# Reviewing antibody variants against an Alistipes helix-turn-helix protein

The target is a DNA-binding helix-turn-helix protein from Alistipes, possibly a single domain of it. The site is a helical surface with adjoining loops, and the binder is an antibody Fv.

Target sequence: MSVLTLRKRIIYDTHGANIYINICTTKIFIEKVKMTISYQEEIKFISNKIRELRKEKQMTVQELAYRCDMERSNMSRIESGRTNLTVKTMCIICNALNVNLRDIIR

Starting design: VH: QVQLVQSGAEVKKPGASVKVSCKASGYTFTDNIMHWVRQAPGQGLEWMGRINLFADIIKYAPRLQDRVTMTRDTSTSTVYMELSSLRSEDTAVYYCARDEIRHQSEDYWGQGTTVTVSS VL: DVVMTQSPLSLPVTLGQPASISCKSSQSLLDDDGRNYLNWFQQRPGQSPRRLIYEASNRASGVPDRFSGSGSGTDFTLKISRVEAEDVGVYYCMQSLHDRWTFGQGTRLEIK

Co-folded model of the target and the binder:
């Protein structure tokens, strides 16, 4: 298989999105990205939202941990994205912050 | 000024119950953990349990969990510790202590309540 | 359960001399946040306990600088650089890592 010449062509899907196709005279490369939910990325998102909301309410890490009846070090790990969360724990934290669960989920 | 004022001394017979109060003033009542600690004559300190006043979650020392009950009355800023089925070894000074969550350099103890259990 | 062991249990000291109290924990008190959840308390005769040291080495409000704490993990030390008459009493170490308070047996400090 030899790739000697690349031509760039723009085509559109039915929703107007730009799709770039690199066409070689002997080979066509079509790159389509499969969208999956990464739990590592969702943990980081949730952890950052929890920290952001806590700071917005002028609450210390220790104060939020107290409201959740958990150790401060556990809350610190949660906010740094270093531990997985159960739905139960997310609800406890949201109640302590007086926010909705949707406010910390993507 | 933060104060924890406990109820007065009690003399009880074996098998009775005692309820000690601890009234808090000078701070927001629900922003703290209240601990109970007792000290038998000439002995060290024994942790009995604590109440998280915001979450309303109580944890008891395993040795005492079947005899101790902790409650609170937010309207009077008071926590209570009740110990049932009293024995002579329950003779002690009982302290409430608040665990300061905003300023770890500070904690406050009540003056202590002497409970004497004798026949 | 966490077991806290103090030594010595009785500590006679000459006024103006240093004093040192050891506390050992059956489990590490160093948490993932880099903090040691070890406290030192003083109980003067006839009084309620008073916190001297939190997080192994930080003095509580109003505590004289002759008191210092050190150590990490399972081994901790309270030092008094120059003992004064008002330092007479019983000293307790206490762990606060797991929602429970666990106290050492106490060290009675006396002036010779």
């Amino acid at each position: 298989m030899s790739v000697l010449t690349l031509r760039k062509r723009i085509i559109y899907d039915t929703h107007g999105a730009n799709i770039y196709i690199n066409i070689c005279t002997t080979k066509i490369f079509i790159e389509k990205v499969k969208m999956t939910i990464s739990y590592q990325e969702e943990i980081k998102f949730i952890s950052n939202k929890i920290r952001e909301l806590r700071k917005e309410k002028q609450m210390t890490v220790q104060e939020l941990a107290y409201r959740c009846d958990m150790e401060r070090s556990n809350m610190s790990r949660i906010e740094s994205g270093r531990t997985n969360l159960t739905v139960k724990t997310m609800c406890i934290i949201c109640n302590a912050l007086n926010v909705n669960l949707r406010d910390i989920i993507r | 000024q933060v104060q924890l004022v406990q109820s007065g001394a009690e003399v009880k017979k074996p098998g009775a119950s005692v309820k000690v109060s601890c009234k808090a003033s000078g701070y927001t009542f629900t922003d703290n953990i209240m601990h109970w600690v007792r000290q038998a004559p000439g002995q060290g300190l024994e942790w009995m349990g604590r109440i998280n006043l915001f979450a309303d979650i109580i944890k008891y020392a395993p040795r005492l969990q079947d005899r101790v009950t902790m409650t609170r009355d937010t309207s009077t800023s008071t926590v209570y510790m009740e110990l049932s089925s009293l024995r002579s070894e329950d003779t002690a000074v009982y302290y409430c202590a608040r665990d300061e969550i905003r300023h770890q350099s500070e904690d406050y103890w009540g003056q202590g309540t002497t409970v004497t259990v004798s026949s | 359960d966490v077991v806290m062991t103090q030594s010595p249990l009785s500590l006679p000291v000459t006024l103006g001399q240093p004093a040192s109290i050891s506390c050992k924990s059956s489990q590490s008190l160093l948490d993932d946040d880099g903090r040691n959840y070890l406290n030192w308390f003083q109980q003067r005769p006839g009084q309620s306990p008073r916190r001297l040291i939190y997080e192994a080495s930080n003095r509580a409000s109003g505590v004289p600088d002759r008191f210092s704490g050190s150590g990490s993990g399972t081994d901790f030390t309270l030092k008094i650089s120059r003992v004064e008459a008002e330092d007479v009493g019983v000293y307790y170490c206490m762990q606060s890592l797991h929602d429970r308070w666990t106290f050492g047996q106490g060290t009675r400090l006396e002036i010779k």

H: and L: mark the binder's heavy and light chains, and unprefixed residues are the target's. Numbering runs sequentially along each chain. Every structure and binding effect here is computed, not measured.

The start is the first working design. Its H:I33 and H:I101 rest on Y66, while H:R50, H:R102 and L:D33 form salt bridges with D69, E63 and R72 respectively.

## 1. H:F54I and H:I101W

H:F54I with H:I101W is predicted to make the binder far stickier, and both are carried forward. In CDR-H3, the tryptophan keeps the isoleucine's contacts with E63 and Y66, though not Q62. In CDR-H2, H:I54 retains R67 and adds Y66, which also gains hydrogen bonds to the binder's backbone. A broad ring plausibly suits the tyrosine, but either substitution could account for the gain.

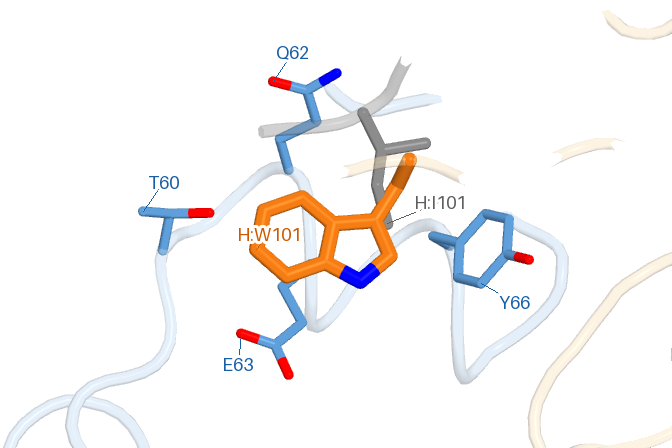
H:I101W, with the old side chain gray, the new one orange, and target residues Q62, E63 and Y66 blue. Each close-up shows one of several predicted models, with close polar atoms joined by dashes; a bond that most other predictions lack is treated as absent in the text.

## 2. H:W101L and L:D32G

With H:W101L and L:D32G, the modelled interaction loses strength against the working design. Leucine touches Y66 and R67 but leaves E63, and glycine gives up a salt bridge to R72. The pose shifts and Y66 loses its backbone partners, suggesting that leucine fills the tryptophan's space poorly.

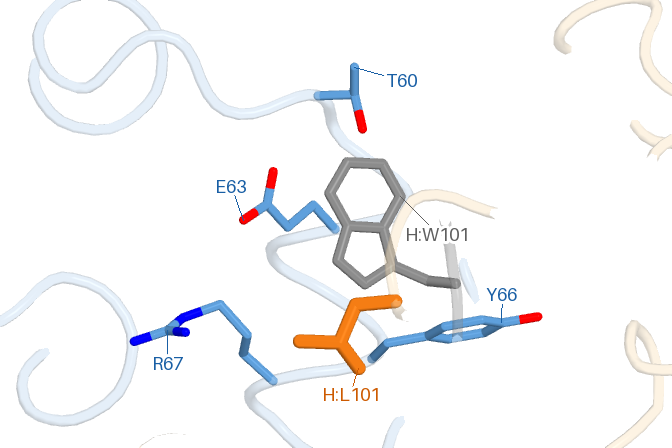
H:W101L beside target residues E63, Y66 and R67.

## 3. H:D31S and H:W101V

Under H:D31S and H:W101V, predicted binding suffers. In CDR-H1, serine cannot keep the aspartate's salt bridge with R67. Valine still meets E63 and Y66 and adds R67, but offers less surface than tryptophan. Lost charge, lost bulk or both may be responsible.

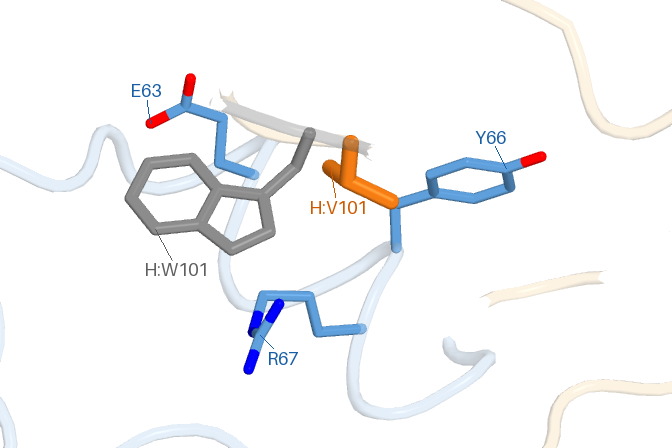
H:W101V near target residues E63, Y66 and R67, with the old binder laid onto the new pose.

## 4. H:I33E and L:D31E

With H:I33E and L:D31E, computed binding deteriorates sharply. No reliable pose emerges, so only the old contacts are known: H:I33 lies against Y66, and L:D31 pairs with R72. Burying a carboxylate against the tyrosine ring seems more costly than lengthening an existing acid.

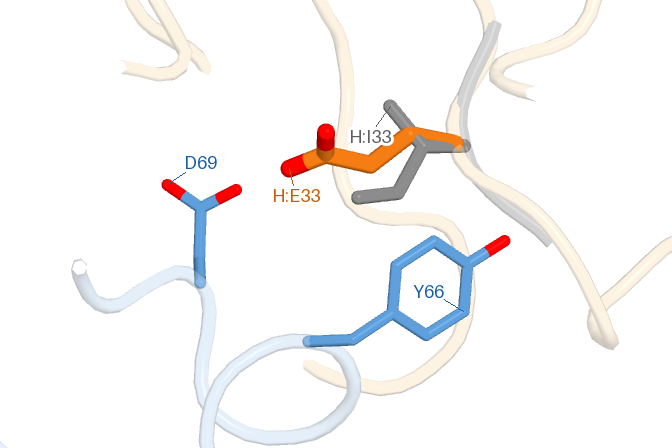
H:I33E laid onto the earlier pose, near target residues Y66 and D69.

## 5. H:W101N and L:D31Y

The pairing of H:W101N and L:D31Y is predicted to be detrimental. The small, polar asparagine keeps Y66 but loses E63. L:Y31 trades the R72 salt bridge for packing against Q62 and R72 and a hydrogen bond to the R72 backbone, apparently too little compensation.

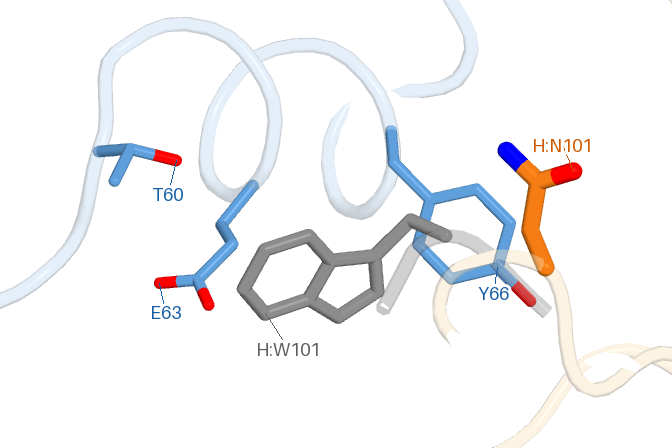
H:W101N beside target residues T60, E63 and Y66.

## 6. H:A55V and L:D32G

H:A55V with L:D32G yields a binder expected to grip more firmly, and both join the working design. Where alanine touches only C68, valine also reaches I92 and A96, a nonpolar patch suited to its branched side chain. Glycine again removes an R72 salt bridge, making the valine the likelier source of the gain.

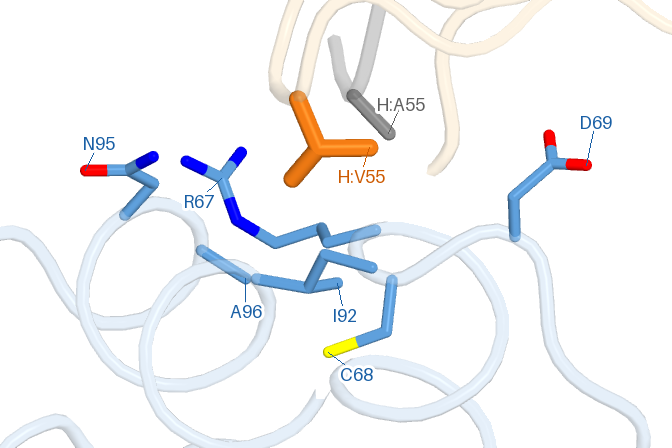
H:A55V among target residues C68, I92, N95 and A96.

## 7. H:I57T and H:W101Q

H:I57T and H:W101Q render the binder far less sticky in the prediction, with no dependable pose. In the working design, H:I57 lies against D69 and I92, and H:W101 covers Q62, E63 and Y66. Both replacements are smaller and more polar, so packing probably suffers.

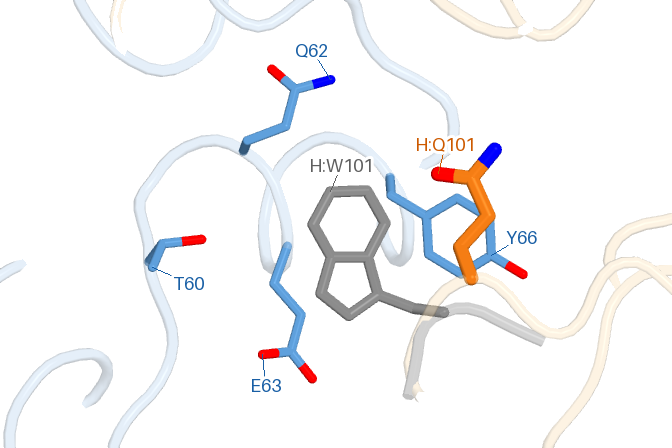
H:W101Q laid onto the earlier pose, near target residues Q62, E63 and Y66.

## 8. H:V55L and H:R102Y

With H:V55L and H:R102Y, the computed interaction loses much of its strength, and the binder's placement is uncertain. H:R102 forms a salt bridge with E63 and a hydrogen bond to the Q58 backbone, and tyrosine cannot replace its charge. Leucine may also crowd the patch that valine fits.

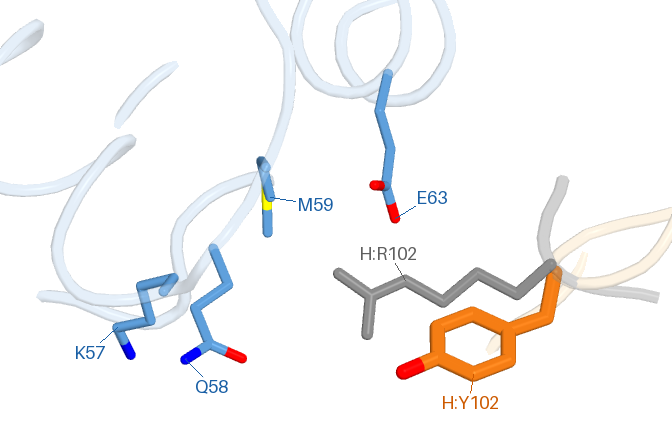
H:R102Y laid onto the earlier pose, near target residues Q58, M59 and E63.

## 9. H:V55W and L:Y37L

Under H:V55W and L:Y37L, predicted binding suffers badly, and no trustworthy pose results. L:Y37 only grazes Q62, whereas H:V55 nestles against C68, I92 and A96. Tryptophan is plausibly too large there, although a light-chain effect cannot be excluded.

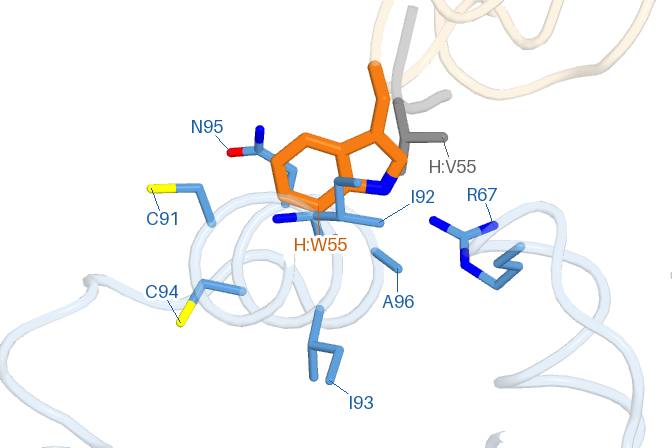
H:V55W laid onto the earlier pose, near target residues R67, I92 and A96.

## 10. H:L53M and H:I57T

With H:L53M and H:I57T, modelled binding deteriorates greatly, leaving the pose unresolved. H:L53 makes no consistent target contact, so suspicion falls on the loss of isoleucine against D69 and I92, a change shared with trial 7. Methionine could still disturb the loop indirectly.

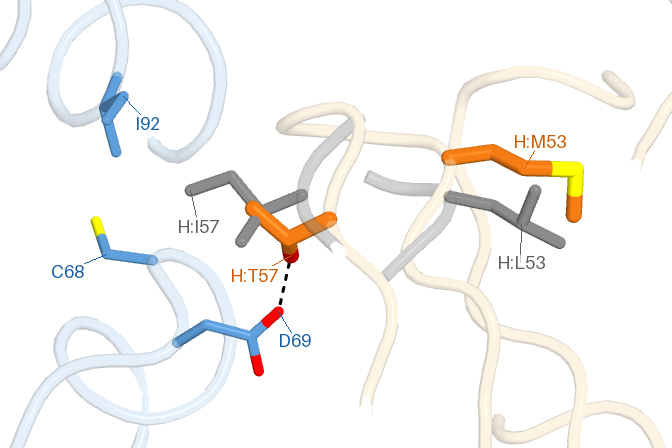
H:I57T and H:L53M with target residues C68, D69 and I92.

## 11. H:R102Y and L:Y37G

H:R102Y with L:Y37G is predicted to be strongly detrimental. Tyrosine still leans on E63 but loses the salt bridge and the Q58 hydrogen bond, while L:G37 merely brushes R72. The binder shifts, and H:V55 leaves C68. Together with trial 8, this suggests that E63 needs a positive partner here.

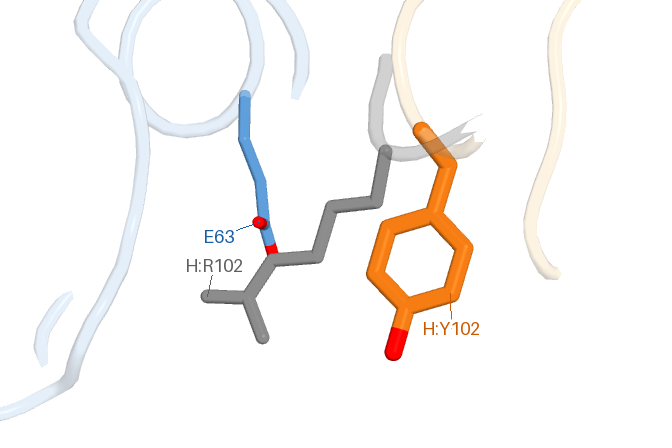
H:R102Y beside target residue E63, with the old binder laid onto the new pose.

## 12. H:R50S and L:D31G

H:R50S with L:D31G yields a binder expected to grip far less firmly. The salt bridges from H:R50 to D69 and from L:D31 to R72 disappear, and neither short, neutral replacement keeps steady contact. Lost charge pairing is the likely cause, though the two effects cannot be separated.

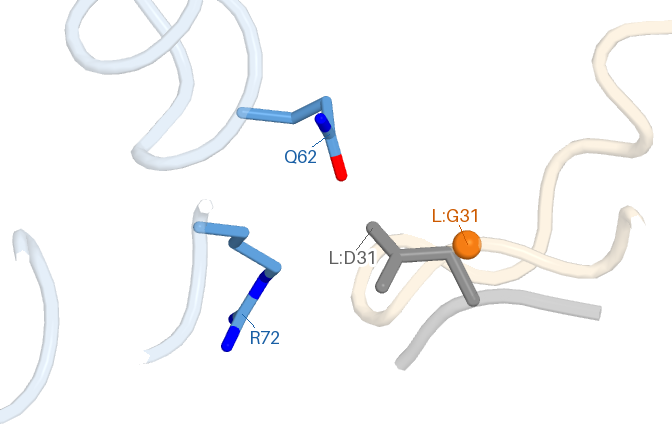
L:D31G near target residues Q62 and R72.

## 13. H:I54D and H:K59R

H:I54D and H:K59R are predicted to make the binder far less sticky, and it has no reliable pose. H:I54 rests on R67, while H:K59 pairs with D69. Arginine preserves that charge, but aspartate removes nonpolar surface and is costly to desolvate, which may outweigh any attraction to R67.

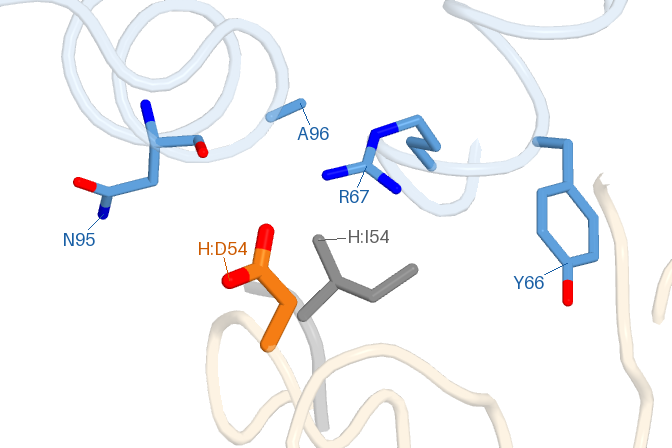
H:I54D laid onto the earlier pose, near target residues Y66, R67 and A96.

## 14. H:K59R and H:E106L

With H:K59R and H:E106L, the modelled interaction gains greatly in strength, and both are carried forward. Arginine keeps the D69 salt bridge and adds a hydrogen bond to its backbone. Elsewhere, H:W101 reaches M59 and R67, while H:I57 leaves I92. Neither H:E106 nor H:L106 steadily touches the target, so any contribution there is presumably indirect. The result also points to H:I54D as the liability in trial 13.

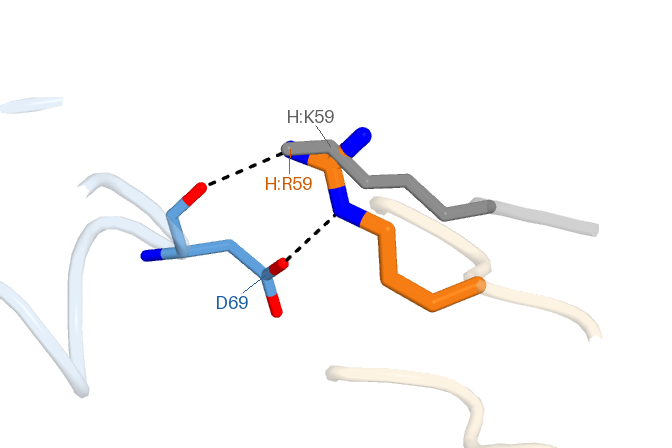
H:K59R beside target residue D69.

## 15. L:Y37I and L:L97Q

Under L:Y37I and L:L97Q, predicted binding is essentially unaffected, and the working design stands. L:Y37 lies against Q62 and L:L97 skims it, but neither replacement holds a contact. Q62 exchanges its hydrogen bond with H:Q104 for one with the L:G32 backbone, suggesting an adaptable edge.

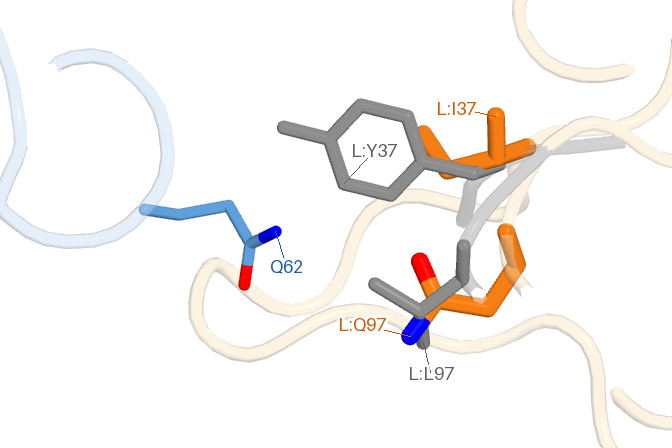
L:Y37I and L:L97Q near target residue Q62.

## 16. H:R59L and L:D31N

With H:R59L and L:D31N, computed binding stays about the same, and neither is kept. Leucine gives up the bonds to D69, while L:N31 hydrogen-bonds to Q62 where aspartate packs against it. The contacts do not clearly explain this tolerance, which cautions against crediting arginine alone for trial 14.

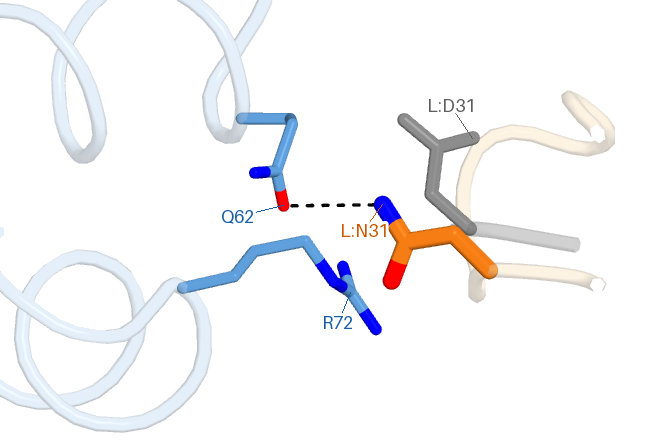
L:D31N near target residues Q62 and R72.

## The resulting design

The best design comes from trial 14 and is predicted to bind far better than the start. It carries H:F54I, H:A55V, H:K59R, H:I101W, H:E106L and L:D32G.

Final sequence: VH: QVQLVQSGAEVKKPGASVKVSCKASGYTFTDNIMHWVRQAPGQGLEWMGRINLIVDIIRYAPRLQDRVTMTRDTSTSTVYMELSSLRSEDTAVYYCARDEWRHQSLDYWGQGTTVTVSS VL: DVVMTQSPLSLPVTLGQPASISCKSSQSLLDGDGRNYLNWFQQRPGQSPRRLIYEASNRASGVPDRFSGSGSGTDFTLKISRVEAEDVGVYYCMQSLHDRWTFGQGTRLEIK

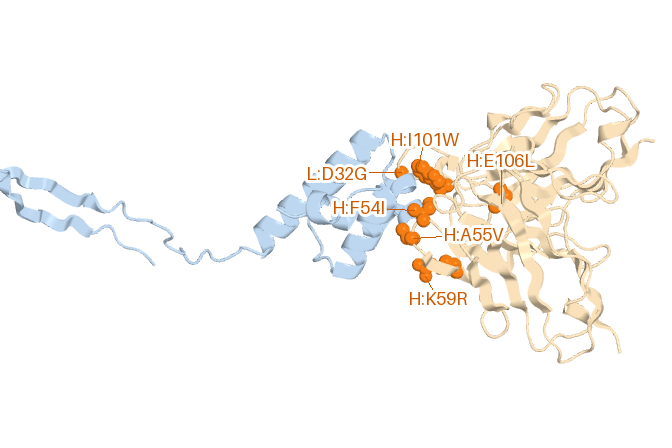
The final complex, with the target pale blue, the binder pale orange and side chains that differ from the start as orange spheres.

## What this target wants

The predictions favor heavy-chain packing around Y66 and R67, with a large aromatic at H:101 and nonpolar side chains at H:33 and H:54. They also favor compact valine at H:55 against C68, I92 and A96, and isoleucine at H:57 beside D69. Arginines at H:50 and H:102 flank this core, pairing with D69 and E63. H:R59 and H:L106 are favored as a pair, although H:59 and the light-chain edge near Q62 tolerate some change.

Variants fare worse in the predictions when they shrink H:101, enlarge H:55 beyond valine, put acids at H:33 or H:54, make H:57 polar, or remove either flanking charge. Every substitution is tested alongside another, so each single-position preference remains an inference.